The binder covers a patch of strands and flanking loops on its target, a DUF6984 family protein from Paraburkholderia. The strands present isoleucines and a tyrosine alongside acidic side chains, and the loops add aromatic rings, prolines and further acids. The surface is therefore partly nonpolar and partly negatively charged.

Target sequence: MLEKNFRPLATIEKNIVMKLISVVDDSENLTRQVESAYVKKIDEYGSLEFYVSEAVSYGNVSGPLVTGQQEDIDTAAISGPYINFILILKAGMISELDIYKDDGEKAVATYDPEKFFLSRGFPPNNQKDAMD

The binder is a 93-residue minibinder that meets this patch with helix 3, helix 5 and nearby loop residues.

Starting binder sequence: SVPKKAVNIAAEIAEAVHDGDEKKAEEAQEEFEEEATPEEQQEVVDELYKIADQFHVDVSGLPPGATALEVLLAFPPNFSVGFIKTRIKRLIN

Co-folded model of the target and the binder:
Amino acid sequence: MLEKNFRPLATIEKNIVMKLISVVDDSENLTRQVESAYVKKIDEYGSLEFYVSEAVSYGNVSGPLVTGQQEDIDTAAISGPYINFILILKAGMISELDIYKDDGEKAVATYDPEKFFLSRGFPPNNQKDAMD
Amino acid sequence: SVPKKAVNIAAEIAEAVHDGDEKKAEEAQEEFEEEATPEEQQEVVDELYKIADQFHVDVSGLPPGATALEVLLAFPPNFSVGFIKTRIKRLIN
Repeated sequence: MLEKNFRPLATIEKNIVMKLISVVDDSENLTRQVESAYVKKIDEYGSLEFYVSEAVSYGNVSGPLVTGQQEDIDTAAISGPYINFILILKAGMISELDIYKDDGEKAVATYDPEKFFLSRGFPPNNQKDAMD
Repeated sequence: SVPKKAVNIAAEIAEAVHDGDEKKAEEAQEEFEEEATPEEQQEVVDELYKIADQFHVDVSGLPPGATALEVLLAFPPNFSVGFIKTRIKRLIN
């Protein structure tokens, strides 16, 4: 059942996911899913595949639930691309955390949930259009 | 799995479609067909269909055997190219 590469979430991974679900009402089922989840890294950005068993679903929601966005550039004078963190559900169960930048490049900044701008669903490619 | 060079060309198709550059998109699709086996091309197409399903993009109008370019053109023009490129990069061997 559980593959060799699956493990509980690391502290930073848990902090990221808990920050993401904080924007969602009635998130107790999602919190319990995170607490019991096993994950496997699936790319160089640290995107995660989730294995959640023995947990109550969050309704029957499928698709992107919530996105966190963190600026990859640490200067106020330069608008940089966002690092995006999308939590994807399948039939009410956390299925995947996708991490990517709007330009498709590797993130430079350290991931910090305290810097996230949170939104429901999947953001458009706004960073390219926002500033020069 | 897909060779890195072929994945990079597939990413070029996605970027050209995002930019609205029809000529560049067509040229990148032709190069993709030269550099990738039919099986490798299908792996990219399958990943694009998986994304479409996850994000509720309507691809029901596409025929069997649709190319990567044809699938990408079904996506909304504001769909994140960075996301697509990141997903395609997972296919690298």

Every structure here is a prediction, and each statement about binding is inferred from those models rather than measured. Each design makes one substitution in the working design, meaning the best binder so far, and is compared with it.

## Design 1: K89H

Replacing K89 on the binder's helix 5 with histidine is predicted to be deleterious. The lysine donates a hydrogen bond to the backbone of target G104, whereas the histidine finds no lasting partner. Histidine is shorter and less flexible, so it probably cannot span the distance to this target loop. The starting sequence remains the working design.

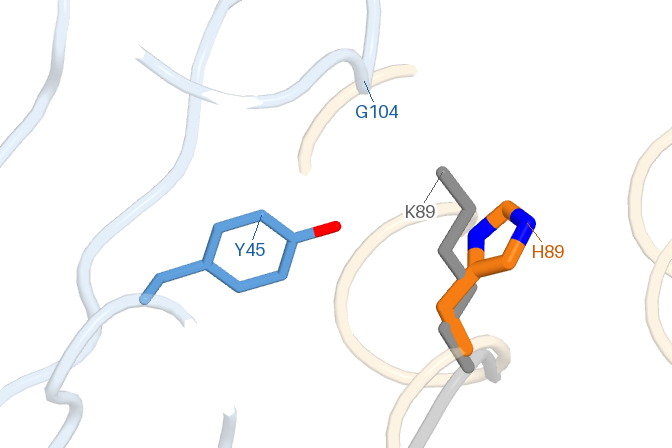
K89H beside target Y45 and G104, with the old side chain in gray, the new one in orange and the target's residues in blue. In every panel, a dashed line is a polar contact in that particular model; the text goes by what most predictions agree on, which may be fewer bonds.

## Design 2: F55H

The substitution F55H, on binder helix 3, is computed to be strongly unfavorable. The phenylalanine sits in a nonpolar cluster formed by target P64, I88 and F122. Histidine still meets P64 and F122 but loses I88. A smaller, more polar ring likely fills this space less well, and its nitrogens are costly to bury without hydrogen-bonding partners. The binder keeps F55.

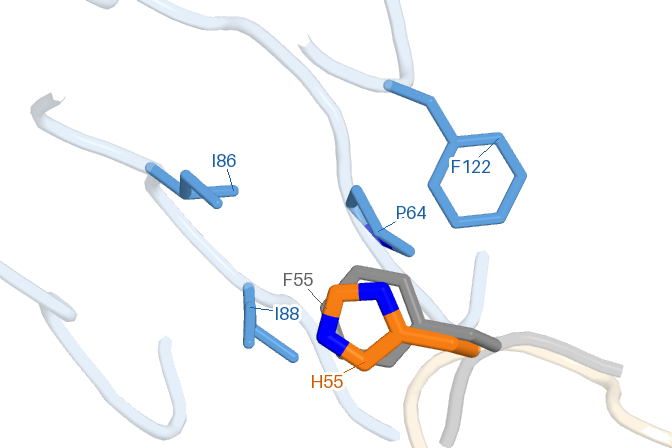
F55H among target P64, I86, I88 and F122.

## Design 3: S80P

Predicted affinity is higher with S80P, in the binder loop leading into helix 5. The serine only grazes target Y100, D102, F122 and N125, while the proline rests against Y100, F122 and P123.

Proline's ring offers a nonpolar surface that pairs well with aromatic side chains. It also restricts the backbone, which may hold the loop in a shape suited to binding. Either effect could contribute, and S80P joins the working design.

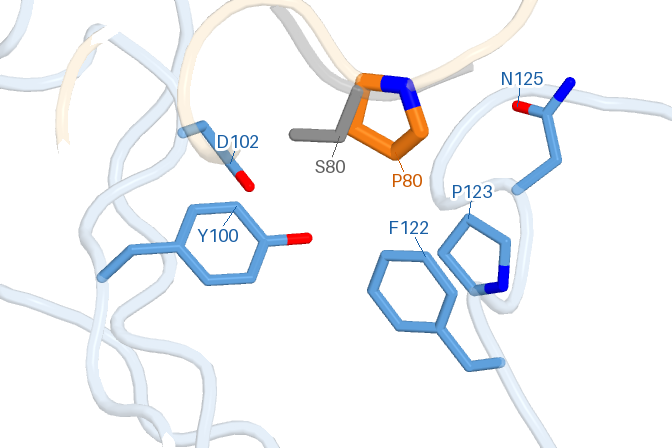
S80P with target Y100, D102, F122, P123 and N125.

## Design 4: F83E

Glutamate in place of F83, on binder helix 5, is predicted to be highly deleterious. In the working design, the phenylalanine lies against target I86, D98, Y100 and F122. With glutamate, the binder can no longer be placed reliably on the target. The substitution removes a broad nonpolar surface and would bring a negative charge close to target D98, a plausible double penalty. It is not carried forward.

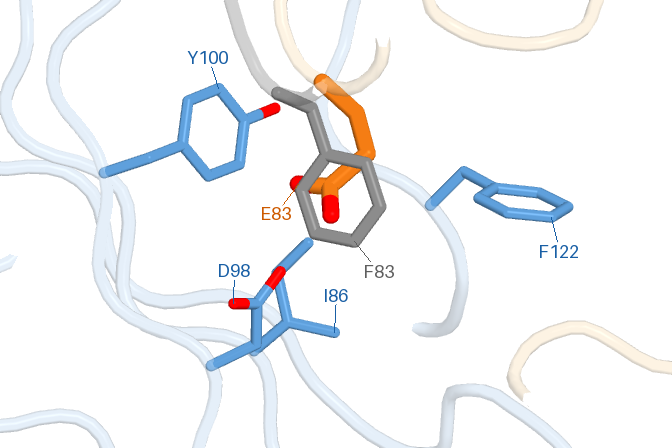
F83E near target I86, D98, Y100 and F122.

## Design 5: Q54M

On binder helix 3, Q54M is computed to be unfavorable. The glutamine forms a hydrogen bond with target E96. Methionine has a similar reach but no donor group, and it merely brushes target G63, P64 and E96.

Elsewhere, binder R87 gains a salt bridge to target E96, while binder F55 loses its contact with target I88. The new charge pair apparently does not make up for what is lost, and the binder retains Q54.

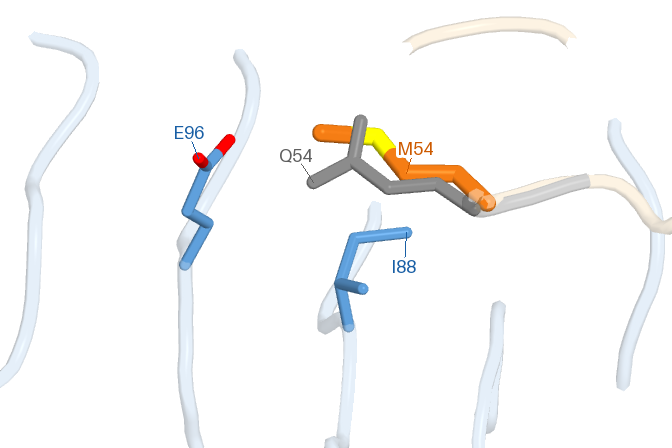
Q54M next to target I88 and E96.

## Design 6: R90Q

With R90Q on binder helix 5, predicted affinity is much lower. The arginine is the hub of a network on the target: it leans against I42 and D43, forms salt bridges with D43, E96 and D98, and hydrogen-bonds to S47. The glutamine variant yields no dependable model of the complex.

Arginine ends in a flat, positively charged group that can donate hydrogen bonds in several directions. A shorter, neutral amide is unlikely to do the same job in such an acidic pocket, and R90 stays.

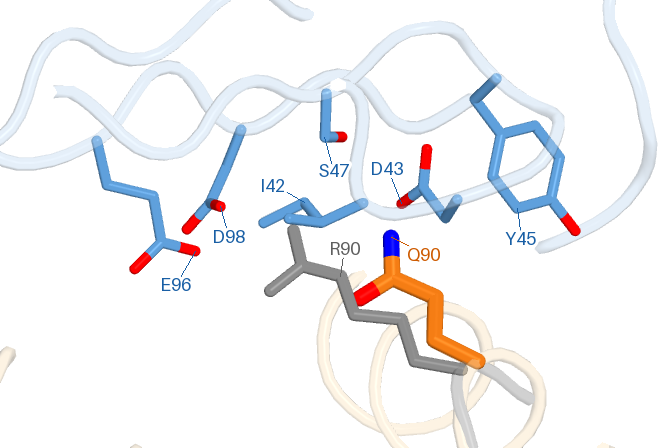
R90Q, with the variant superimposed on the earlier design's pose, near target I42, D43, Y45, S47, E96 and D98.

## Design 7: F83V

Valine at binder position 83 is computed to be very unfavorable. It preserves the phenylalanine's contacts with target Y100 and F122 but no longer reaches I86 or D98. Binder P80 also loses touch with target P123, although binder K85 picks up a salt bridge to target E105.

Valine adds no charge, so the comparison with F83E is informative. Nonpolar character alone seems insufficient here, and the site probably needs the size and flat shape of an aromatic ring. The working design is unchanged.

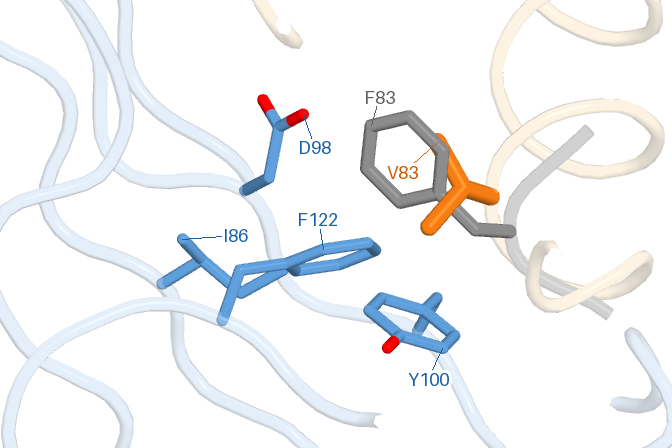
F83V with target I86, D98, Y100 and F122.

## Design 8: F79I

Changing the binder loop residue F79 to isoleucine is predicted to be strongly deleterious. Both side chains lie against target F122, and the contact that disappears is elsewhere: the hydrogen bond from binder K85 to the backbone of target D103. These contacts do not readily explain so large an effect. A branched side chain might alter the loop's shape, but that is conjecture. F79 is retained.

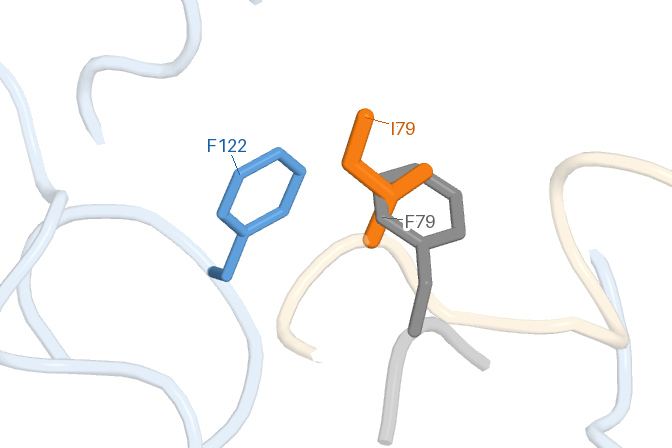
F79I beside target F122.

## Design 9: F55H with P80 present

Made in the working design that now carries S80P, F55H again gives much lower predicted affinity. Of the phenylalanine's target partners, P64, I88 and F122, histidine holds on to P64 alone. Binder P80 also parts from target P123. The same outcome in two backgrounds strengthens the inference that this cluster prefers a fully nonpolar ring, and F55 stays in place.

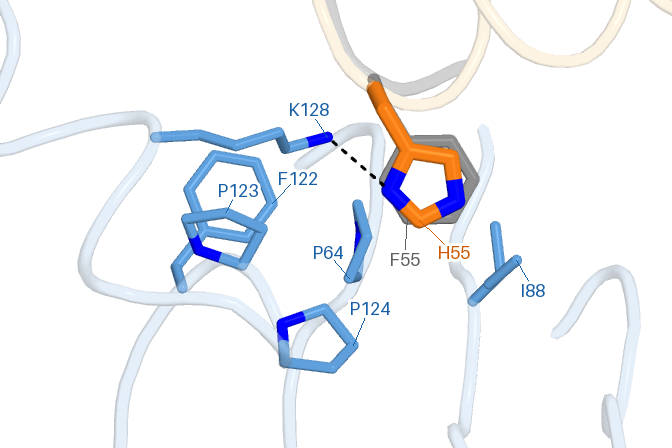
F55H with target P64, I88, F122, P123, P124 and K128.

## Design 10: R87M

The helix 5 substitution R87M is computed to be highly unfavorable. Binder R87 forms a salt bridge with target D98, and with methionine the prediction fails to settle on a trustworthy binding arrangement. Methionine mimics arginine's long stalk but lacks its charged tip. Together with R90Q, this suggests that the acidic part of the target needs positive partners at both positions. The substitution is set aside.

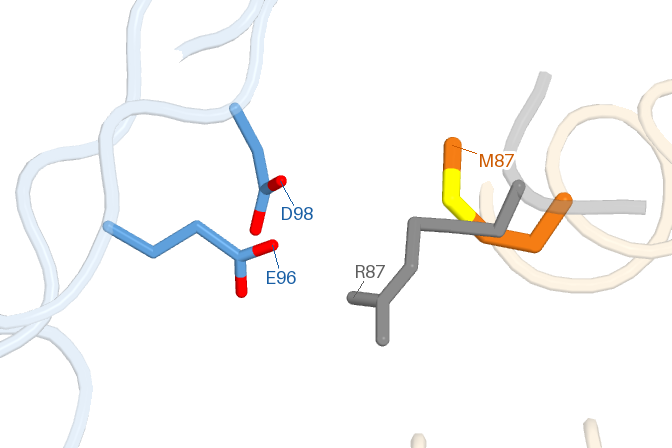
R87M near target E96 and D98.

## Design 11: Q54V

Predicted affinity is lower when binder Q54 becomes valine. The hydrogen bond to target E96 gives way to a nonpolar contact with target I88. Methionine and valine differ in shape, yet both lose that bond and both fare worse. The simplest reading is that the polar link is worth more here than a little added packing, and the working design keeps its glutamine.

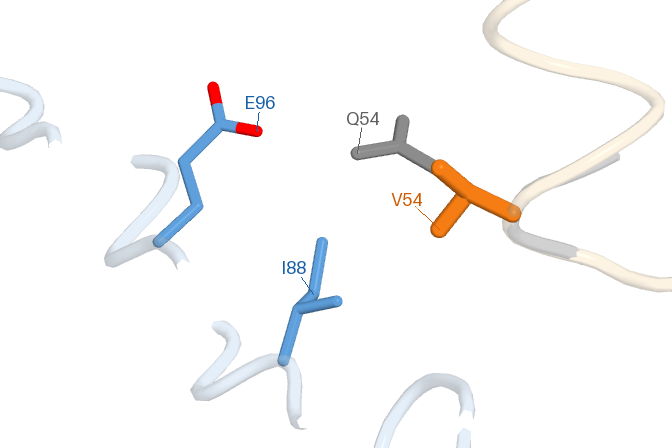
Q54V alongside target I88 and E96.

## Design 12: T86D

Introducing aspartate at T86, on binder helix 5, is predicted to be severely deleterious. The threonine nestles against target Y45 and Y100, whereas the aspartate variant's position on the target is uncertain. Threonine has a methyl group that suits aromatic neighbors. Aspartate prefers to stay hydrated, and its charge is probably also repelled by the acids of this surface. T86 remains.

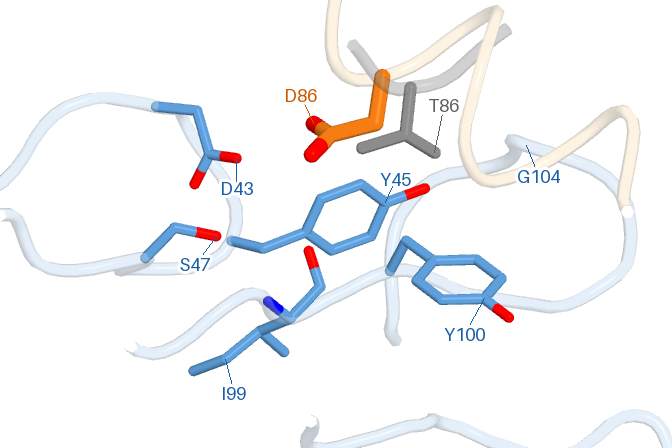
T86D among target D43, Y45, S47, I99, Y100 and G104.

## Design 13: H56E

In the binder loop after helix 3, H56E is computed to be strongly unfavorable. The histidine hydrogen-bonds to the backbone of target S62, but the glutamate makes no persistent contact. The contact between binder P80 and target P123 is lost as well.

Histidine can donate a hydrogen bond and a charged glutamate side chain cannot, which may explain the missing link. Extra negative charge could add to the cost. The binder keeps H56.

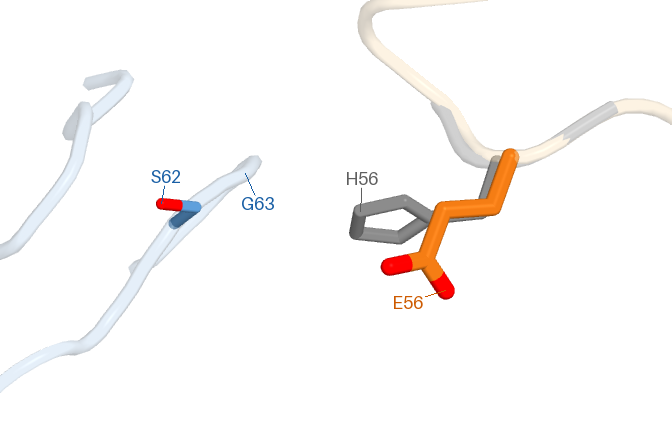
H56E next to target S62 and G63.

## Design 14: K89L

Leucine in place of binder K89 leaves predicted affinity far lower. In the current working design, the lysine both hydrogen-bonds to the backbone of target G104 and forms a salt bridge with target E105. Leucine can do neither and only skims target Y45 and G104. Binder P80 again loses target P123.

As with K89H, the outcome points to a preference for a long, positively charged side chain, and the lysine is kept.

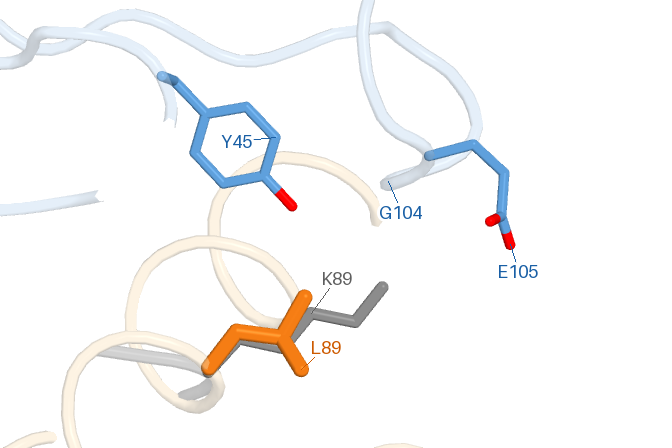
K89L with target Y45, G104 and E105.

## Design 15: F83Y

Tyrosine at binder position 83 is predicted to be beneficial. Its ring maintains the phenylalanine's contacts with target I86, D98 and Y100, and it adds a hydrogen bond to D98. Target F122 drops out of its contacts in this comparison.

Glutamate and valine both gave up the aromatic ring. Tyrosine preserves it and supplies a hydroxyl donor beside a carboxylate, which likely suits a site where nonpolar and acidic surfaces meet. F83Y enters the working design alongside S80P.

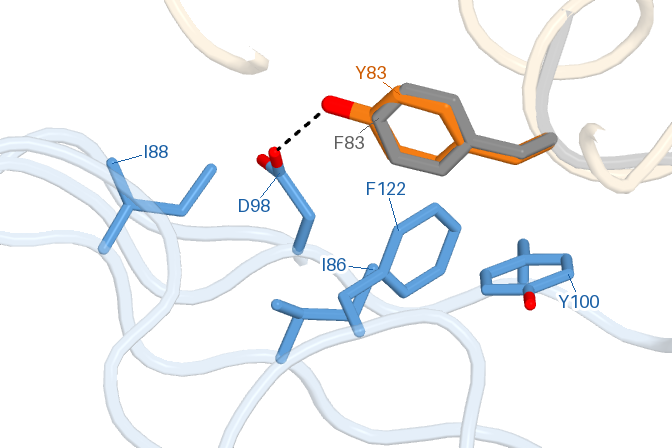
F83Y among target I86, I88, D98, Y100 and F122.

## Design 16: G82M

The substitution G82M, on binder helix 5, is computed to be favorable. Glycine has no side chain and makes only glancing contact with the target stretch from Y100 to G104. Methionine lies along Y100, D102, D103 and G104.

Some packing is lost elsewhere: binder F55 with target I86, binder F79 with target F122, and binder P80 with target Y100. The newly covered surface seems to outweigh this, and methionine's greater tendency to form helices may also help. G82M is carried forward.

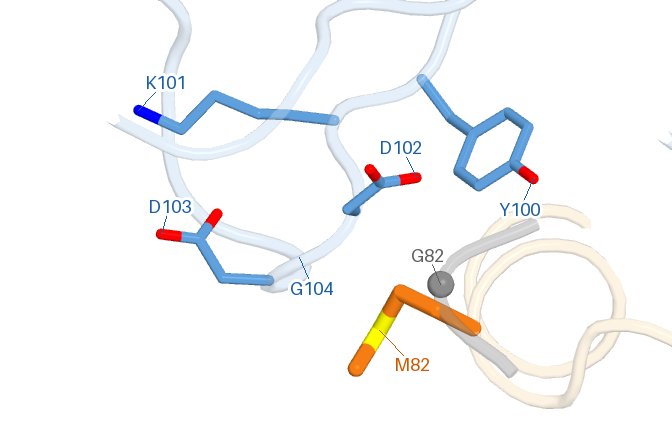
G82M beside target Y100, K101, D102, D103 and G104.

## What this target wants from a binder

The best design overall combines S80P, G82M and F83Y. Its predicted affinity is much higher than that of the starting binder, and its interface is modelled with confidence.

Final binder sequence: SVPKKAVNIAAEIAEAVHDGDEKKAEEAQEEFEEEATPEEQQEVVDELYKIADQFHVDVSGLPPGATALEVLLAFPPNFPVMYIKTRIKRLIN

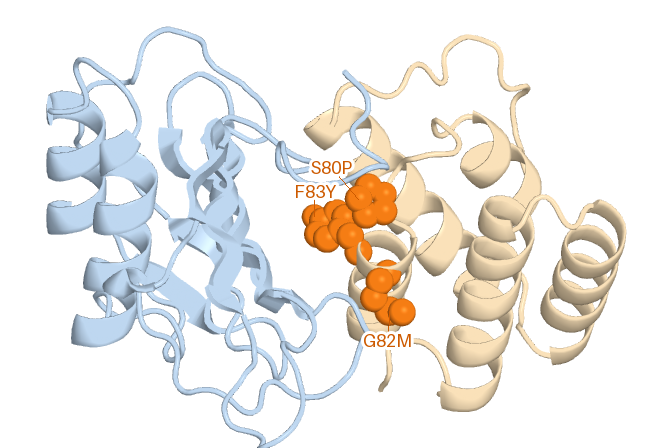
The whole final complex, with the target in pale blue, the binder in pale orange and the side chains that differ from the start as orange spheres.

The predictions favor positive charge facing the target's acids. Binder R87 pairs with target D98, and binder R90 engages D43, E96 and D98. In the final model, binder K50 also forms a salt bridge with target E96, though no design tests its value. Hydrogen-bonding side chains are preferred at binder positions 54 and 56, where glutamine meets target E96 and histidine meets the backbone of target S62.

Over the nonpolar surface, the predictions favor close-fitting side chains: phenylalanine at binder position 55 against target P64, I88 and F122, proline at 80 against F122 and P123, and threonine at 86 against Y45 and Y100. Methionine at binder position 82 covers target Y100 and the following loop. Tyrosine at 83 serves both kinds of surface, bonding to target D98 while touching I86, Y100 and, in the final model, F122. Binder F79 and K89 are also preferred over the replacements tried, although neither is among the final model's main contacts.

The changes to avoid, by these predictions, are adding acidic side chains at the interface, neutralizing the arginines, shrinking the aromatic rings and trading hydrogen bonds for nonpolar bulk. The computed gains come from filling out positions that scarcely reach the target, and from adding a hydrogen bond while keeping the ring that already fits.